# Designing a minibinder against a Cupriavidus universal stress protein

Target, a universal stress protein from Cupriavidus (possibly one domain of it): MYQTILVAVDGSDCGDLALAEAIRLAAVCKAKLEIVHVVDNSYLKYDMGYGNLGDLRSDLIKAGRKLLAQAQAQARAARVACHTELVDEILALGDIAMAINDAVQRVHADLVVVGTHGRRGVRRLVMGSVAQGLLCESKVPVLLVRAPGATASR

Starting binder: SFYKFFKRLKKNLSKKQFKQALKDFGPSARFIAKARGLNPDEIPDDYESDDEEDDEKYIKLLSYYLN

The predicted pose of the binder on its target:
Amino acid sequence: MYQTILVAVDGSDCGDLALAEAIRLAAVCKAKLEIVHVVDNSYLKYDMGYGNLGDLRSDLIKAGRKLLAQAQAQARAARVACHTELVDEILALGDIAMAINDAVQRVHADLVVVGTHGRRGVRRLVMGSVAQGLLCESKVPVLLVRAPGATASR
Amino acid sequence: SFYKFFKRLKKNLSKKQFKQALKDFGPSARFIAKARGLNPDEIPDDYESDDEEDDEKYIKLLSYYLN
Repeated sequence: MYQTILVAVDGSDCGDLALAEAIRLAAVCKAKLEIVHVVDNSYLKYDMGYGNLGDLRSDLIKAGRKLLAQAQAQARAARVACHTELVDEILALGDIAMAINDAVQRVHADLVVVGTHGRRGVRRLVMGSVAQGLLCESKVPVLLVRAPGATASR
Repeated sequence: SFYKFFKRLKKNLSKKQFKQALKDFGPSARFIAKARGLNPDEIPDDYESDDEEDDEKYIKLLSYYLN
């Protein structure tokens, strides 16, 4: 059914659950799994020309690469064909939804999978801005995965 | 250092803008903490305080994890 599933990961609980669901679905569909992490460059709006922020970007990239390596290992353990990509788009200025949509287009994904909330946690019943942006802009189906601790039971 | 960076932000931003900046760096600090094997839960999900002494403590916390 689906041939190329893209999942966006960010190290949050919802993101981890989104990855697990995407792996399960890719296994059933015998689809290729594209695992994407978008570096959050929103800190750049506070760059006042005083230096210091280069180390932050380097650390965010390093953390993102570690996250992708762990996600790849998880997909491989489930025998799902996968490819990982780290997206570091400075011009997006932290527009993570736009970066995800660009990746969907670039890899020709026919499904995108994300958590309902990102690294801000799940204290809210309102969807996170990335999920909202994808629902507004995506040209392919969007699978939203939420943490069961808020409202769902297993 | 990030301590000096946050002190400059406090000096150059309005109160509202500075509080937002503190909130905006939390997710990045939590992400880096987790990658380094530190406890990300020491950084709150959504920092909020009217107390400047709490702000100073949080600046030190963010700087520790971001440095």

All structures and outcomes here were predicted computationally, and none has been tested by experiment.

## 1. Arg8Val + Phe25Tyr

Arg8Val + Phe25Tyr was predicted to weaken binding, so the starting design remained the running best. Valine, like arginine, lay against target Tyr50. Tyrosine kept phenylalanine's contacts with target Tyr43, Tyr46 and Leu56, adding a hydrogen bond to the Tyr43 backbone. Burying a hydroxyl in this hydrophobic patch may have been costly, but neither mutation was isolated.

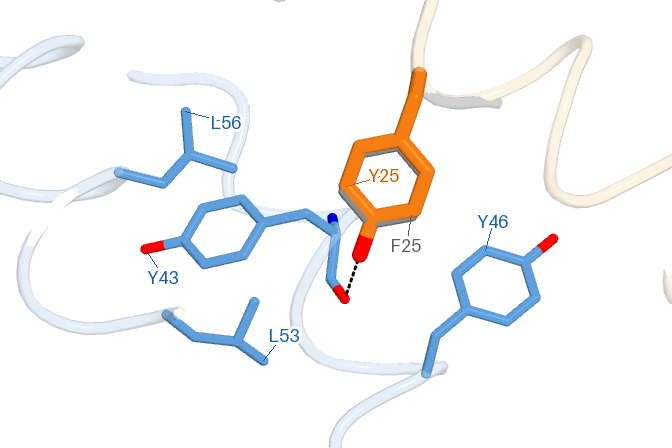
Phe25Tyr beside target Tyr43, Tyr46, Leu53 and Leu56, with the old side chain gray, the new one orange and target residues blue. In every panel, a dashed line is a polar contact in that particular model; the description keeps to bonds found in a majority of the models.

## 2. Asp46Glu

Asp46Glu left predicted binding unchanged and was not kept. The binder's loop aspartate only grazed target Arg123, and the longer glutamate found no lasting partner.

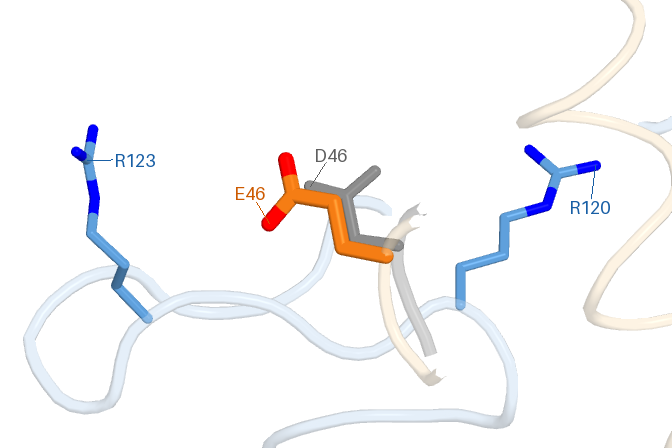
Asp46Glu with target Arg120 and Arg123.

## 3. Ala21Lys + Asp24Glu

The Ala21Lys + Asp24Glu candidate was expected to be a much weaker binder and was dropped. In the binder's second helix, Ala21 and Asp24 had both rested against target Tyr46, with Asp24 also hydrogen-bonding to it and forming a salt bridge with target Lys45. The new complex could not be modelled reliably, so crowding by the longer side chains was only a possible explanation.

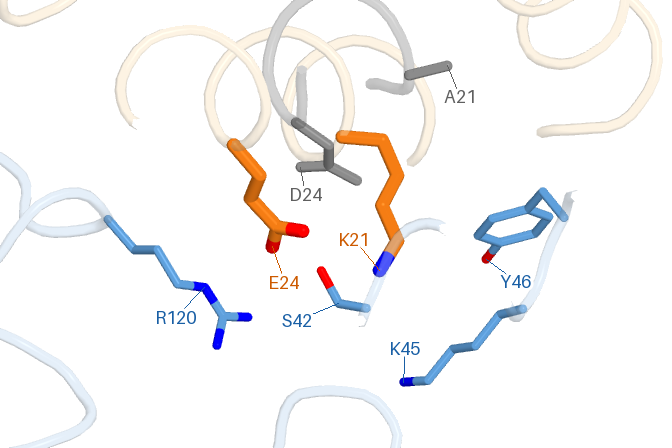
Ala21Lys + Asp24Glu near target Ser42, Lys45, Tyr46 and Arg120.

## 4. Arg8Glu

Arg8Glu came out level in the prediction and was set aside. Glutamate leaned on target Tyr50 as arginine had, suggesting that charge mattered little at this spot on the binder's first helix.

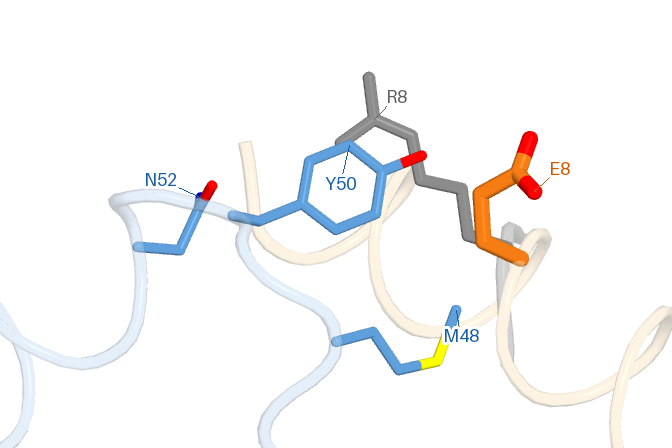
Arg8Glu with target Met48, Tyr50 and Asn52.

## 5. Arg30Ala

With Arg30Ala, predicted binding stayed about the same, and the running best stood. Shortening this second-helix side chain removed only a glancing contact with target Arg119.

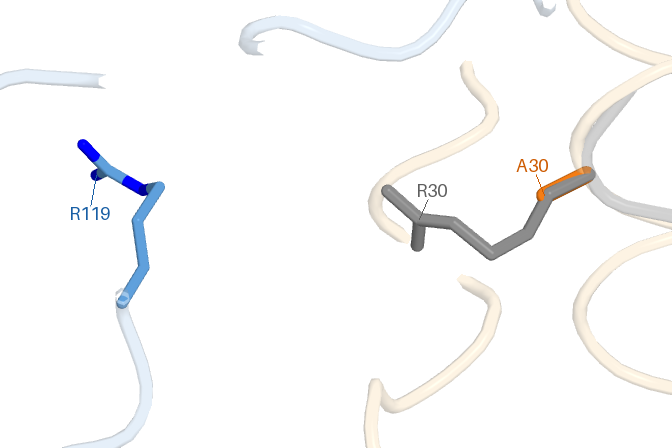
Arg30Ala beside target Arg119.

## 6. Gln20Phe + Arg36His

Gln20Phe + Arg36His was expected to hurt and was discarded. Binder position 20 merely brushed target Tyr46 with either side chain. Histidine, shorter than arginine and mostly neutral, lost the salt bridge to target Asp59. That loss was the likelier cause, although the pair was never separated.

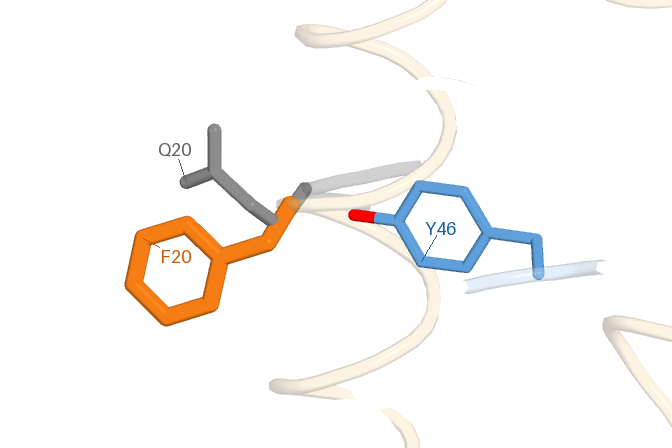
Gln20Phe beside target Tyr46.

## 7. Ala21Ser

Ala21Ser made no appreciable difference to predicted binding and was not adopted. Serine stayed against target Tyr46 and gained a hydrogen bond to it involving the backbone. A small polar residue apparently fitted as well as alanine.

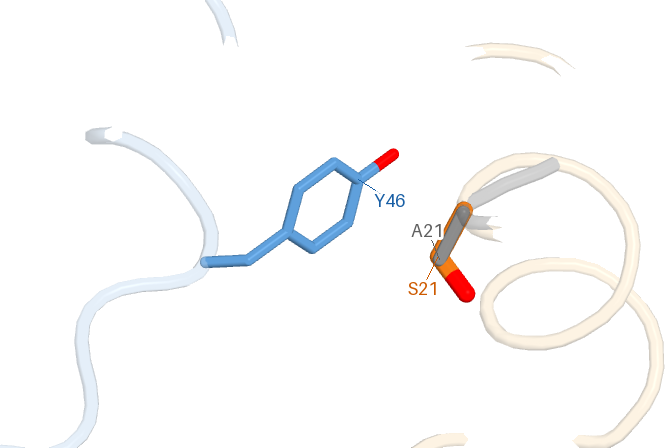
Ala21Ser against target Tyr46.

## 8. Phe31Leu + Asp45Asn

Phe31Leu + Asp45Asn was expected neither to help nor to hurt, and was left behind. Binder Phe31 had nestled among target His37, Ala63, Gly64, Leu67 and Arg119, whereas leucine retained only Ala63. Binder loop residue 45 stayed loosely near target Arg120 and Gly121. A smaller hydrophobic residue at 31 seemed acceptable, unless the loop mutation masked a loss.

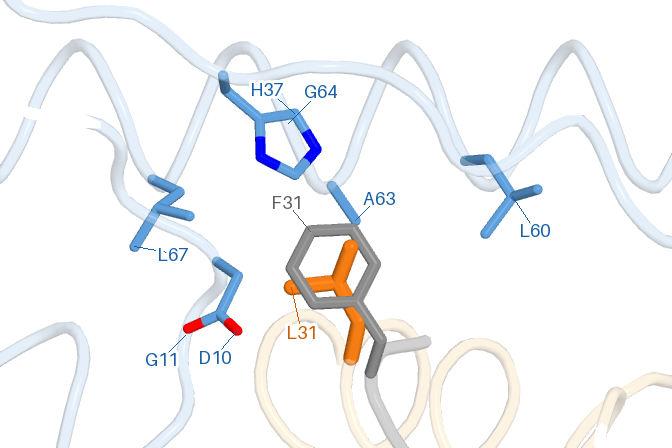
Phe31Leu in the pocket around target His37, Ala63, Gly64 and Leu67.

## 9. Arg8Gln

Predicted binding held steady with Arg8Gln, which was not retained. Glutamine lost the contact with target Tyr50, so that contact appeared dispensable. In hindsight, this cast more suspicion on Phe25Tyr in the first candidate.

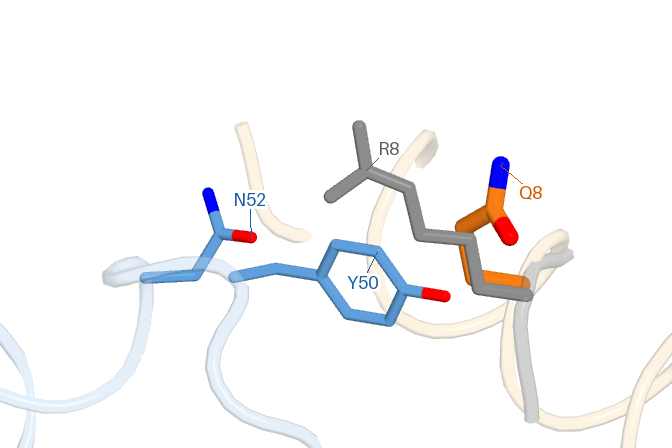
Arg8Gln near target Tyr50 and Asn52.

## 10. Phe2Asp + Phe25His

Phe2Asp + Phe25His came out far behind in the prediction and was rejected. Binder Phe2 had covered target Leu53 and Leu56, while aspartate only skimmed target Asn52. Histidine at 25 held on to target Tyr46 but lost Tyr43 and Leu56. Both mutations withdrew hydrophobic surface from the same patch, and either could have driven the decline.

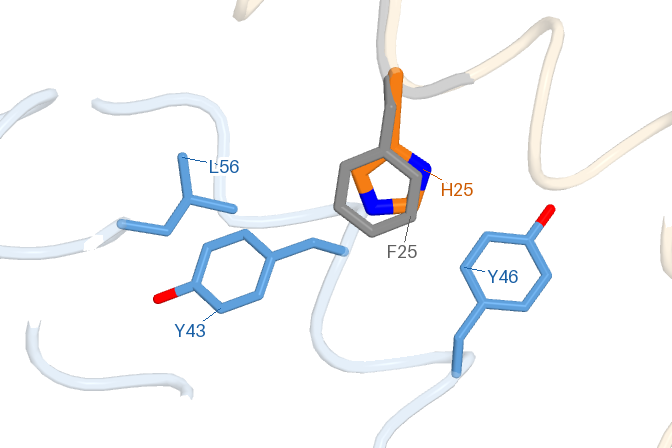
Phe25His with target Tyr43, Tyr46 and Leu56.

## 11. Phe31Gln + Asp46Ala

Phe31Gln + Asp46Ala reduced predicted binding, leaving the running best in place. Glutamine hydrogen-bonded to target His37 and touched Ala63, but gave up Gly64, Leu67 and Arg119. Alanine in the binder loop made only faint contact with target Val122. Since leucine had been tolerated with similarly sparse contacts, polarity at 31 was a plausible, unisolated cause.

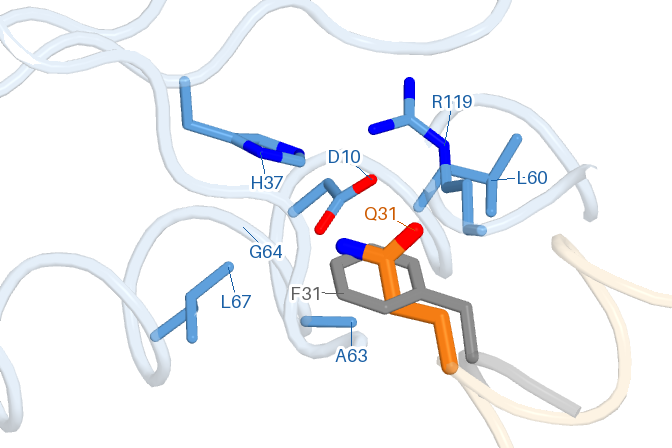
Phe31Gln among target His37, Ala63, Gly64, Leu67 and Arg119.

## 12. Phe2Ser + Phe31Thr

Phe2Ser + Phe31Thr was predicted to weaken binding greatly and was not kept. Serine hardly reached target Leu53, and threonine traded phenylalanine's pocket contacts for a hydrogen bond to the target Asp10 backbone. The binder shifted, gaining some contacts elsewhere, while its Leu9 and Asn12 left target Met48 and its Phe25 left target Leu56. Losing both aromatic rings probably unseated it.

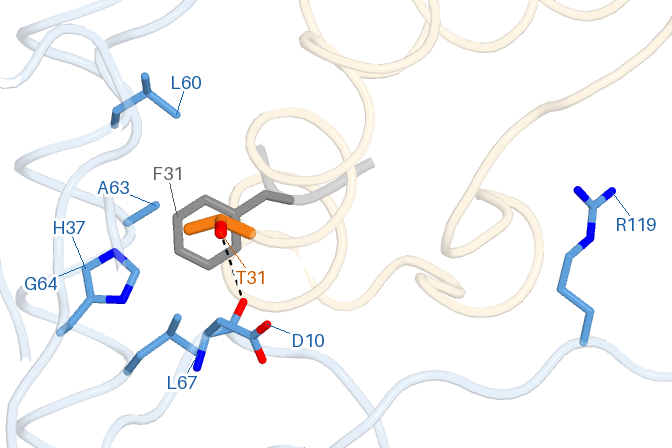
Phe31Thr with target Asp10, His37, Ala63 and Leu67.

## 13. Gln20Asn + Asp24Trp

Gln20Asn + Asp24Trp roughly tied with the running best in the prediction and did not replace it. Binder position 20 remained marginal. Tryptophan gave up aspartate's salt bridge to target Lys45 and hydrogen bond to Tyr46, but spread across target Ser42, Tyr43, Tyr46 and Arg120, hydrogen-bonding to Ser42 and, through backbone, to Arg120. Binder Phe2 also lost target Leu53. Gains and losses may have cancelled.

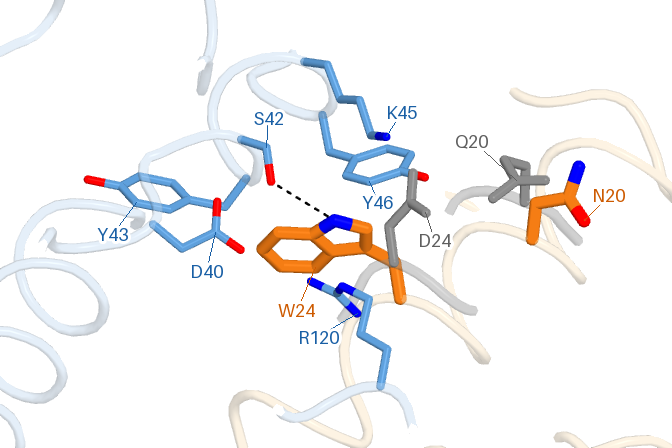
Gln20Asn + Asp24Trp near target Ser42, Tyr43, Lys45, Tyr46 and Arg120.

## 14. Phe31Tyr

Phe31Tyr was expected to hurt badly and was discarded. Tyrosine hydrogen-bonded to target His37 and the Gly64 backbone and reached Leu60, but lost Leu67, while binder Ile32 slipped off target Asp59. This single mutation suggested that the pocket accommodated a hydroxyl poorly even when it found partners, consistent with the glutamine and threonine candidates.

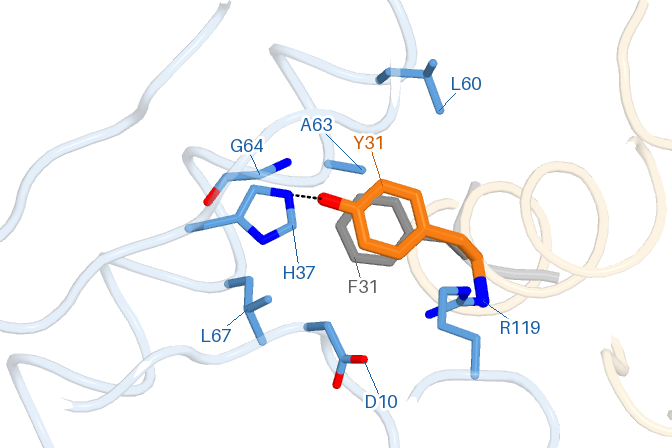
Phe31Tyr among target His37, Leu60, Ala63, Gly64 and Leu67.

## 15. Leu13Met

Leu13Met had no clear effect on predicted binding and was passed over. Both hydrophobic side chains reached target Tyr46 from the loop following the binder's first helix.

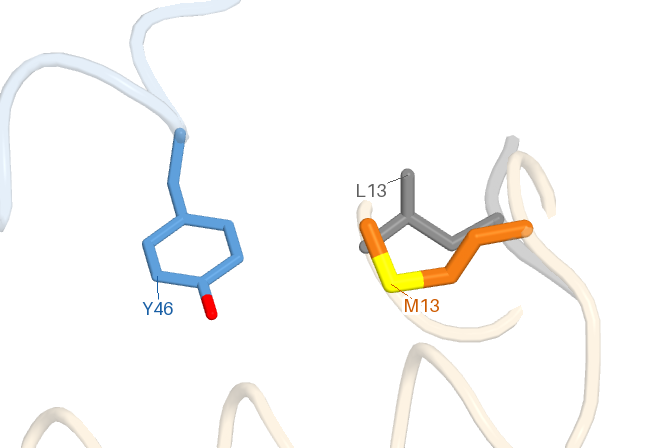
Leu13Met against target Tyr46.

## 16. Glu42Pro + Asp45Leu

Glu42Pro + Asp45Leu was predicted to strengthen binding and became the running best. Neither glutamate nor proline at binder position 42 held a stable contact. Leucine at 45 lightly touched target Arg120 and Gly121, as aspartate had, and also Arg119. These contacts explained little, but binder Asp24 gained a salt bridge with target Arg120. The altered loop may have favored that pairing, though neither mutation could be credited alone.

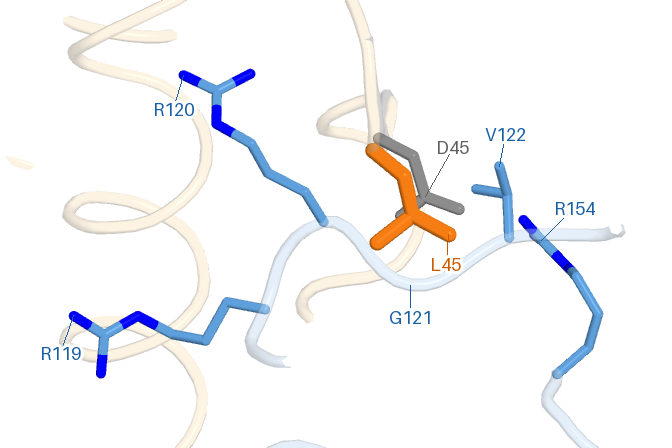
Asp45Leu beside target Arg119, Arg120, Gly121 and Val122.

## 17. Ser28Tyr

Ser28Tyr, added to that running best, came out ahead in the prediction and was kept. In the binder's second helix, serine had scarcely reached target Leu60. Tyrosine fitted against target Asp40, Tyr43 and Leu60, hydrogen-bonding to Asp40 and Ser42 and to the Asp40 and Tyr43 backbones. Binder Phe31 also gained contact with target Leu60, and binder Asp24 a backbone hydrogen bond with target Arg120. The ring apparently filled unused space while placing its hydroxyl among polar partners.

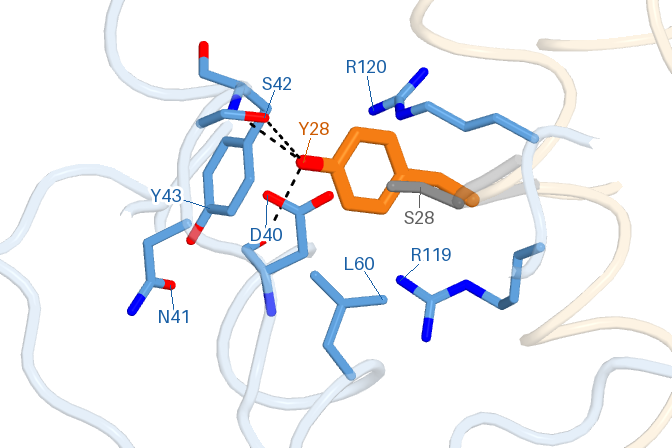
Ser28Tyr with target Asp40, Ser42, Tyr43 and Leu60.

## What this target wants from a binder

The best design overall carried Ser28Tyr + Glu42Pro + Asp45Leu. It had a confidently modelled interface and was expected to be a much stronger binder than the start.

Final binder: SFYKFFKRLKKNLSKKQFKQALKDFGPYARFIAKARGLNPDPIPLDYESDDEEDDEKYIKLLSYYLN

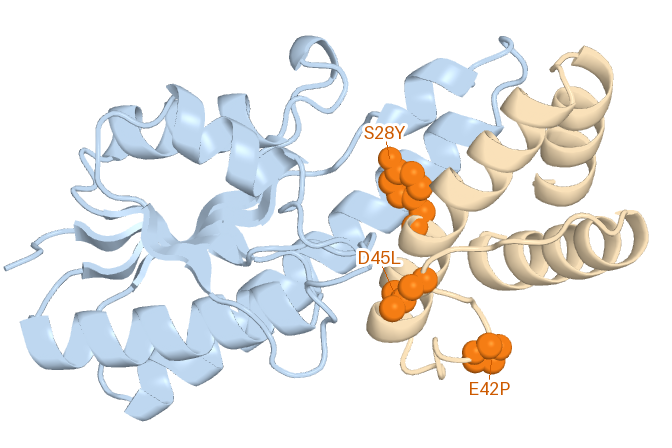
The final complex, with the target pale blue, the binder pale orange and side chains that differ from the start as orange spheres.

The predictions favored a largely hydrophobic interface centered on the binder's second helix. Binder Phe2 and Phe25, backed by Phe5 and Leu9, covered the target surface around Tyr43, Tyr46, Leu53 and Leu56. Binder position 31 suited a nonpolar residue, phenylalanine or perhaps leucine, in the pocket by target His37 and Ala63. Position 28 favored tyrosine, whose hydroxyl could reach the target's Asp40 and Ser42.

Around this core, the predictions supported a small binder residue at 21, leucine or methionine at 13, arginine at 36 facing target Asp59, and proline at 42 together with leucine at 45. Binder Asp24 paired with target Lys45 and Arg120, although a candidate with tryptophan there held level. Binder positions 8, 30 and 46 tolerated substitutions without predicted gain.

The predictions disfavored lengthening binder residues 21 and 24 together, and every candidate with a polar group at 2, 25 or 31 fell behind, though only Phe31Tyr was tested alone. An added hydrogen bond was no guarantee: tyrosine formed new ones at both 28 and 31, yet predicted binding improved only at 28.